Designing a minibinder against a sigma-28 factor

A phenylalanine on the target's last helix makes a good landmark for this site, because side chains from two helices of the starting binder gathered around it. The target was the RNA polymerase sigma-28 factor from Bacillales, possibly a single domain of it, and the binder was a helical protein of 94 residues. Every structure here was modelled, and every gain, loss or tie was estimated by computer rather than measured.

The target sequence: MGNEISLIDILKSESEDVIDMIQLSMELEKIKEYIDILDEREKEVIVKRFGLGLDKEKTQREIAKALGISRSYVSRIEKRALMKMFHEFVRAEKEKKAKE

The starting binder: DDDDDDDDDDDPSLFRLALLLLFGAARAIFDPESGRQKERLLVRAARRAGASDPRIRARYIRRIRSILRENGLSEREVRQGISYVRSVLDEAAR

In silico complex, binder last:
């Protein structure tokens, strides 16, 4: 059972922080476009780390416990997943730059 | 080796910061104007994550540099991306 921080709670403190959180969310959404290139285990780890869907974000230790594997193995899966996502991002950016 | 340094990476907010910095470095390389426009946002994100520890900063810079090199970016492009990351982390530590 996860809790979400509401925009109302944030607005009570500082409007500048709310704008930043919206912008950060937009940047993370661009990164999330690359999740579909991951295999099922990689996707499972990344989704839990980001807290996507209804689940709250998790530590590597929590994910390891949930999957019945070592935290070290979770760390390696995570690094591999991020490398795949970033590689695709760079490839797309190079293609975009080449058209200019 | 990675296991010894992973305790700080266990934190979900530091994980998100690492992602934002890595992708921000690439943006600074391929679209410097967009990188400059997002710089203040990344500085604030770094402050919120508490990324002022010099060991965490050094690890982030080292890891990002390695990733940029592995993706076929020139030494000049790598230097440009790392300069951006360092600028963000330095400002966040003020």

That landmark was the target's F86. The binder's second helix lay along it and the target's I31, F50, L82 and F89, with the fourth helix alongside. The third helix faced the target's acidic stretch from E16 to E27, and the aspartate-rich first helix approached the target's R49, R61 and R71. Each step mutated the reference, meaning the best design so far, and was compared with it.

Step 1, D10A/R48M, was predicted to be harmless, and the reference stayed. The binder's D10 had formed a salt bridge with the target's R61 and hydrogen bonds to the backbone of Q60 and R61, whereas alanine only grazed T59. Methionine gave up the binder's R48 salt bridge to the target's D17. Both charge pairs looked dispensable, perhaps because water competes well for such groups.

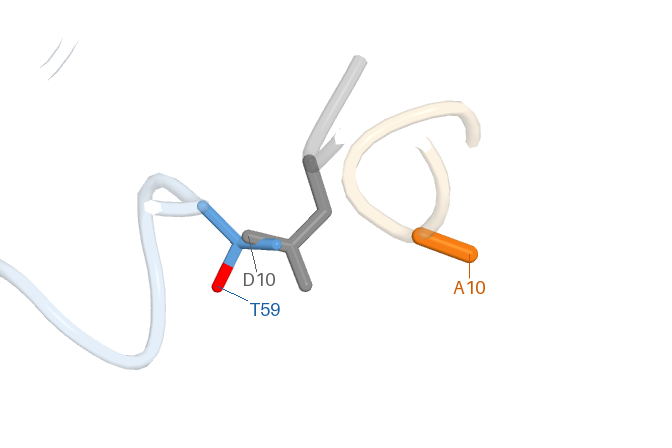
D10A beside target T59, with the old binder laid onto the new pose; in the close-ups, old side chains are gray, new ones orange and target residues blue. These views use one predicted model apiece and draw its polar contacts as dashes; only those that persist from model to model count as bonds in the text.

In step 2, L22I/F23V/L73A proved inferior by the score. Isoleucine still met the target's F86, but valine at binder position 23 kept only I31 and F89, and alanine lost a faint touch on the target's V90 and K94. Shrinking the aromatic ring plausibly left a gap, though the three mutations shared the result.

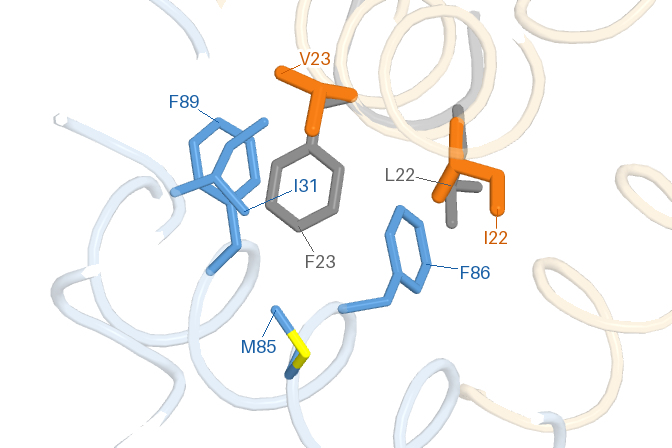
F23V and L22I with target I31, M85, F86 and F89.

R27L/F30R, step 3, was predicted to be harmful. Leucine traded a salt bridge with the target's E27 for packing on F89. The binder's F30 had lain across the target's V90, E93, K94 and K97; arginine lost that packing and put a positive charge near K94, a likely penalty despite a backbone hydrogen bond to K97.

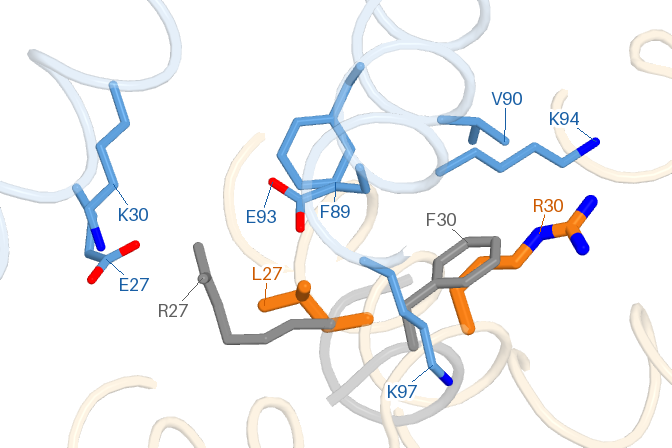
F30R and R27L with target E27, K30, F89, V90, E93, K94 and K97.

Step 4 brought D10N/D11Q/P12E, which scored about level and was not kept. Neither new amide held a steady contact. The binder's P12 had rested on the target's E57 and T59, and glutamate only brushed E57. This end of the interface again seemed forgiving.

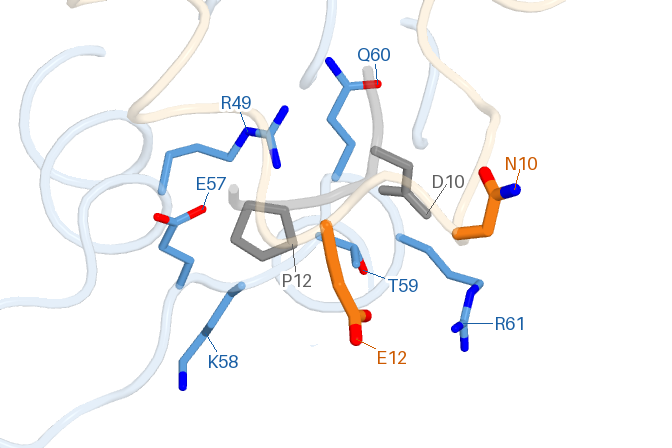
P12E and D10N with target R49, E57, K58, T59, Q60 and R61.

I67M, in step 5, was predicted to be helpful and became the reference. On the binder's fourth helix, both side chains packed against the target's M83 and F86, so the contacts alone did not explain the gain. Flexible, unbranched methionine may simply have settled better on that nonpolar surface.

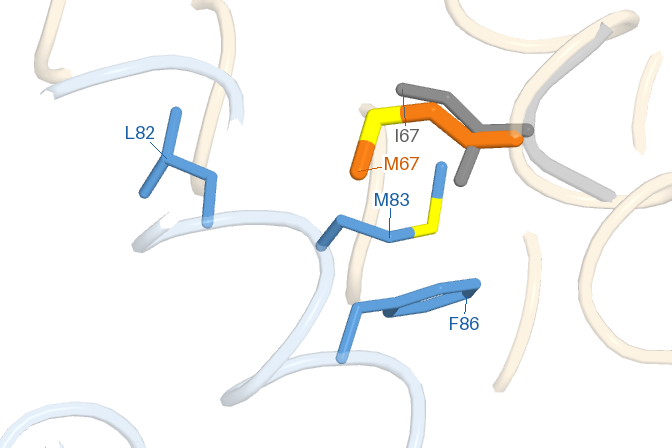
I67M with target L82, M83 and F86.

Step 6, L20I, was inferior by the score. From the binder's second helix, leucine had reached the target's L24 and L28, while isoleucine reached only L24. The two are equally large, so shape probably mattered: isoleucine branches closer to the backbone.

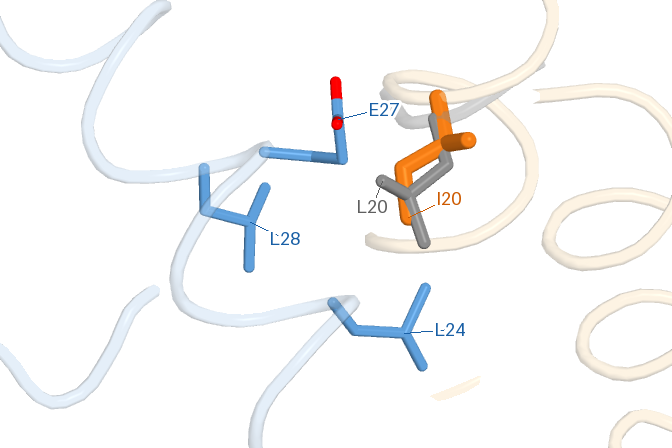
L20I with target L24, E27 and L28.

For step 7, F23R/F30L, the prediction was strongly harmful. Arginine at binder position 23 formed a salt bridge with the target's E27 but left I31 and F86. Leucine at position 30 retained the target's V90, E93 and K94. That pointed toward the loss of the F23 ring as the larger problem, although neither mutation was tested alone.

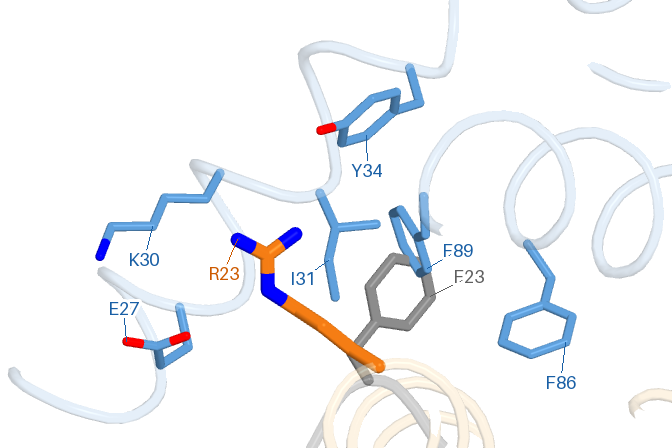
F23R with target E27, K30, I31, Y34, F86 and F89.

K38P, step 8, was also predicted to be harmful. The binder's lysine had packed on the target's E27 and paired with its charge. Proline made no lasting contact, and the binder's L41 slipped off the target's L24. Since proline lacks a backbone NH, it may have disturbed the third helix as well.

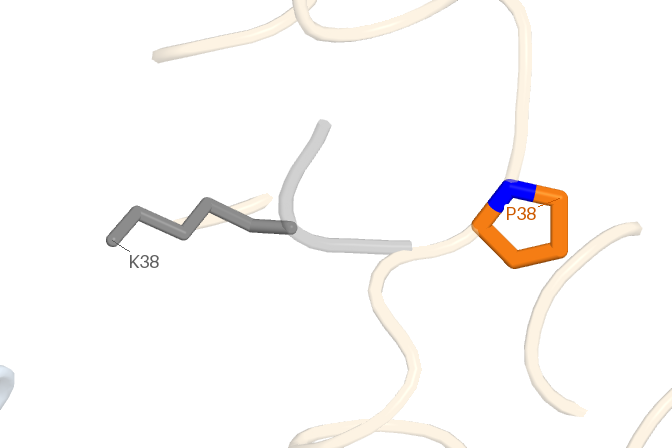
K38P, with the old binder laid onto the new pose and no target residue near enough to draw.

Step 9 combined L22F/L73A and was far inferior by the score. Phenylalanine met the target's F86 just as leucine had, and alanine again lost the light touch on V90 and K94. The contacts hardly accounted for so large a drop; crowding by the new ring was one possibility.

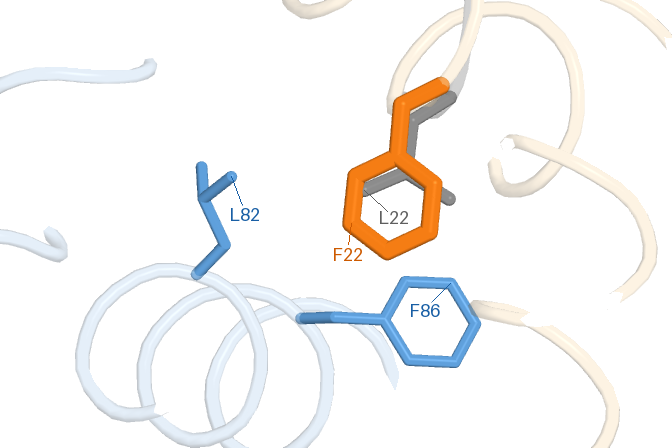
L22F with target L82 and F86.

D10M, in step 10, was predicted to be harmless, leaving the reference in place. Methionine kept only a backbone hydrogen bond to the target's R49, while the binder's D8 picked up backbone bonds to R49 and Q60. Neighbours in this acidic run could apparently stand in for one another.

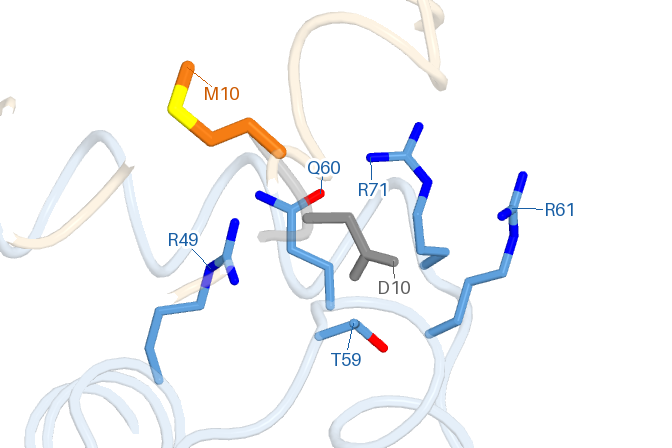
D10M with target R49, T59, Q60, R61 and R71.

Step 11, R16K/L41A, came out superior by the score and became the reference. Lysine preserved the salt bridge to the target's E57 and added packing on F50 and E57. Alanine stayed against the target's D20 and L24 but released Q23, and the binder's R40 gained a salt bridge to D20. A smaller side chain may have let the third helix sit better, but either mutation could have been responsible.

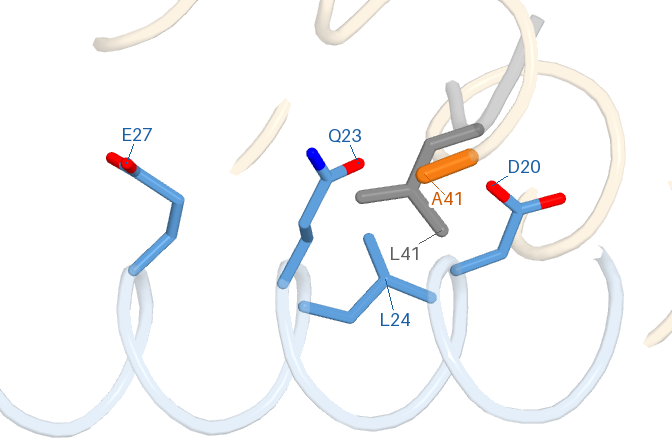
L41A with target D20, Q23, L24 and E27.

D10Q, step 12, was predicted to be harmless and was not carried forward. Glutamine lost all of the aspartate's contacts, while the binder's D9 formed a salt bridge with the target's R61, again suggesting that a neighbour could compensate.

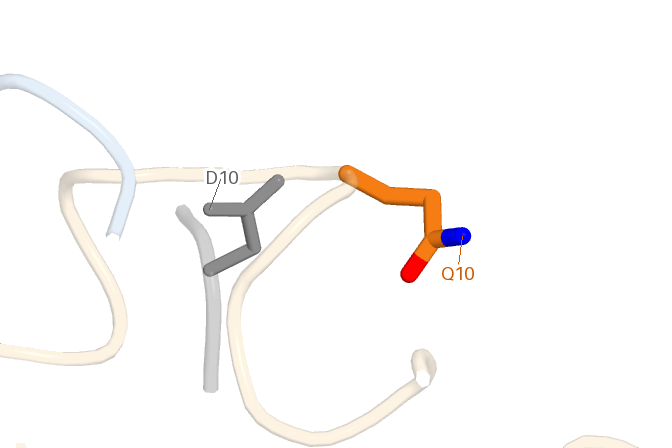
D10Q, with the old binder laid onto the new pose and no target residue within drawing range.

In step 13, D10K/L19Y/F30V was inferior by the score. Lysine found no steady partner. The binder's L19 had nestled among the target's I31, F50 and L82; tyrosine left L82, touched L28 and hydrogen-bonded to the backbone of E27. Valine lost the target's V90. Given the earlier tolerance at position 10, the altered nonpolar packing was the likelier cause.

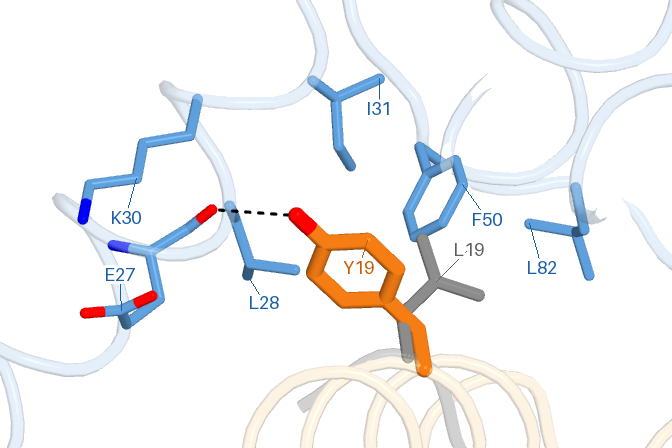
L19Y with target E27, L28, K30, I31, F50 and L82.

The prediction for step 14, R27K/L42Q, was harmful. Lysine switched the salt bridge from the target's E27 to E93 and came near the like-charged K96. Glutamine lost a slight contact with the target's L24, and the binder's R40 lost its bridge to D20. Replacing leucine with a polar residue might have loosened the third helix.

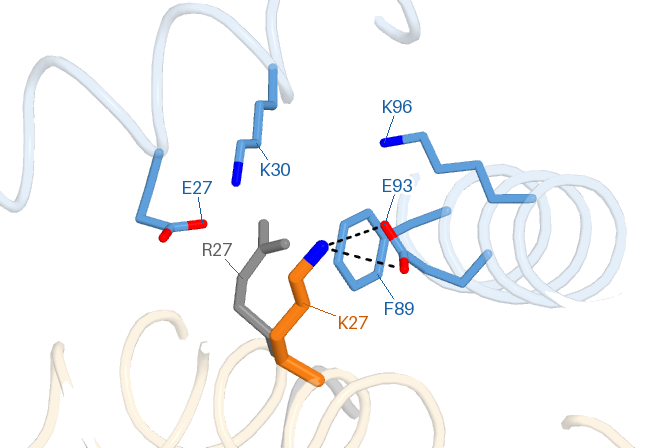
R27K with target E27, K30, F89, E93 and K96.

Step 15, D9E/N71A, roughly tied with the reference, which stood. Glutamate added a hydrogen bond to the target's S75 but approached the negative E78. Alanine gave up the asparagine's hydrogen bond to the target's H87, yet packed on F86 and V90. Small gains and losses may have cancelled.

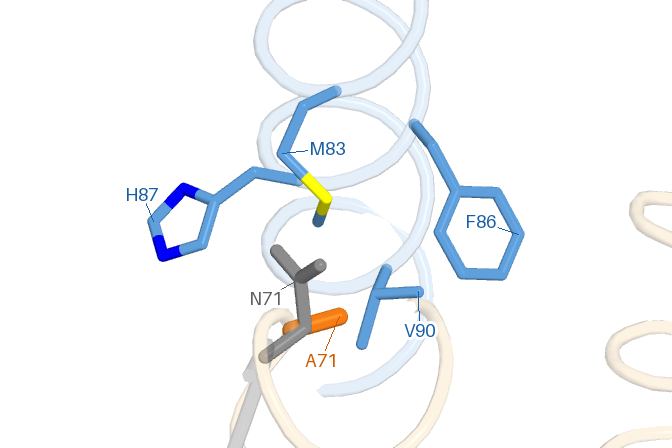
N71A with target M83, F86, H87 and V90.

F15W/K38N/N71T, step 16, was predicted to be harmless and was left behind. Tryptophan hydrogen-bonded to the target's E78 while losing I46 and L82. Asparagine exchanged the salt bridge with the target's E27 for a hydrogen bond to Q23, and threonine packed on F86, H87 and V90. The tolerated loss of that bridge hinted that proline itself had contributed to the harm in step 8.

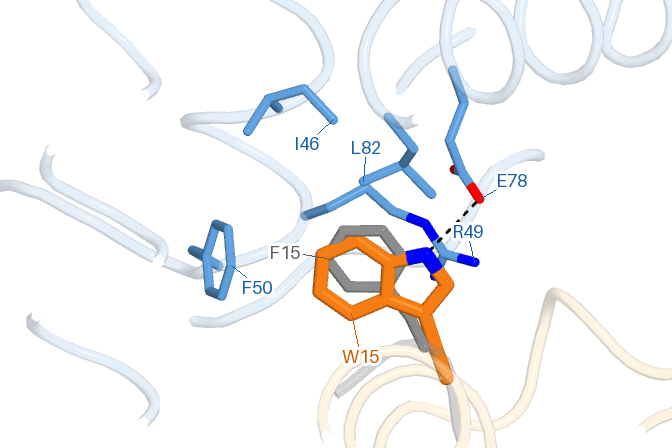
F15W with target I46, R49, F50, E78 and L82.

Step 17, D9E/R27D/L73F, was superior by the score and became the reference. This time the longer glutamate formed salt bridges with the target's R71 and K79, besides bonding to S75. Aspartate ended the repulsion with the target's K30 but swapped a salt bridge to E27 for a like-charge encounter. Phenylalanine, in a binder loop, turned a faint touch on the target's V90 into real packing. None of the three could be credited alone.

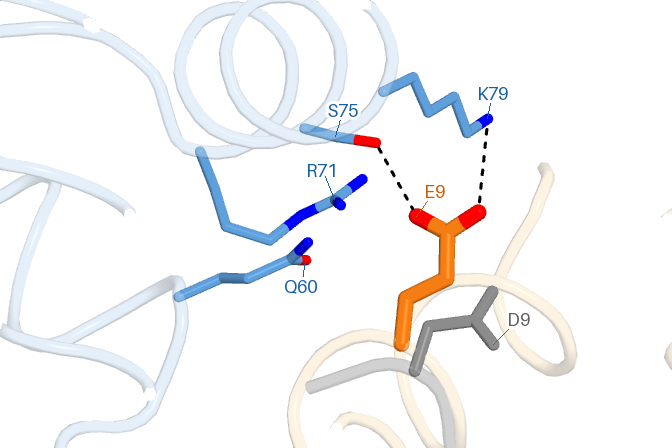
D9E with target Q60, R71, S75 and K79.

That design was the best overall. Carrying D9E/R16K/R27D/L41A/I67M/L73F, it was far superior to the start by the score, and its interface was predicted with confidence.

The final binder: DDDDDDDDEDDPSLFKLALLLLFGAADAIFDPESGRQKERALVRAARRAGASDPRIRARYIRRIRSMLRENGFSEREVRQGISYVRSVLDEAAR

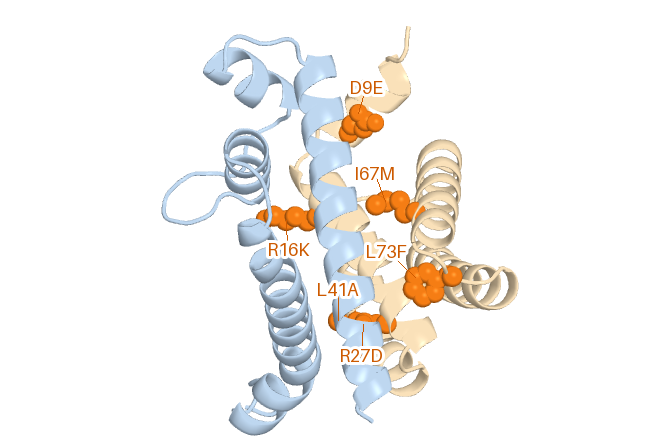
The whole final complex, with the target pale blue, the binder pale orange and side chains that differ from the start as orange spheres.

So what did this target want? The predictions favored a well-fitted nonpolar face on the binder's second helix: an aromatic at 15, leucines at 19, 20 and 22, and phenylalanines at 23 and 30, covering the target's L28, I31, F50, L82, F86, F89 and V90. The clearest single gain was methionine at binder position 67, against the target's M83 and F86. Lysine at 16 with alanine at 41 was favored as a pair, and glutamate at 9, aspartate at 27 and phenylalanine at 73 as a group. Binder positions 10 to 12, 48 and 71 appeared tolerant of change.

The predictions argued against isoleucine at binder position 20 and proline at 38. With less certainty, since these came in combinations, they disfavored small or charged residues at 23 and 30, larger rings at 19 and 22, glutamine at 42 and alanine at 73. Overall, they favored preserving the shape of the nonpolar contact over keeping any one peripheral salt bridge.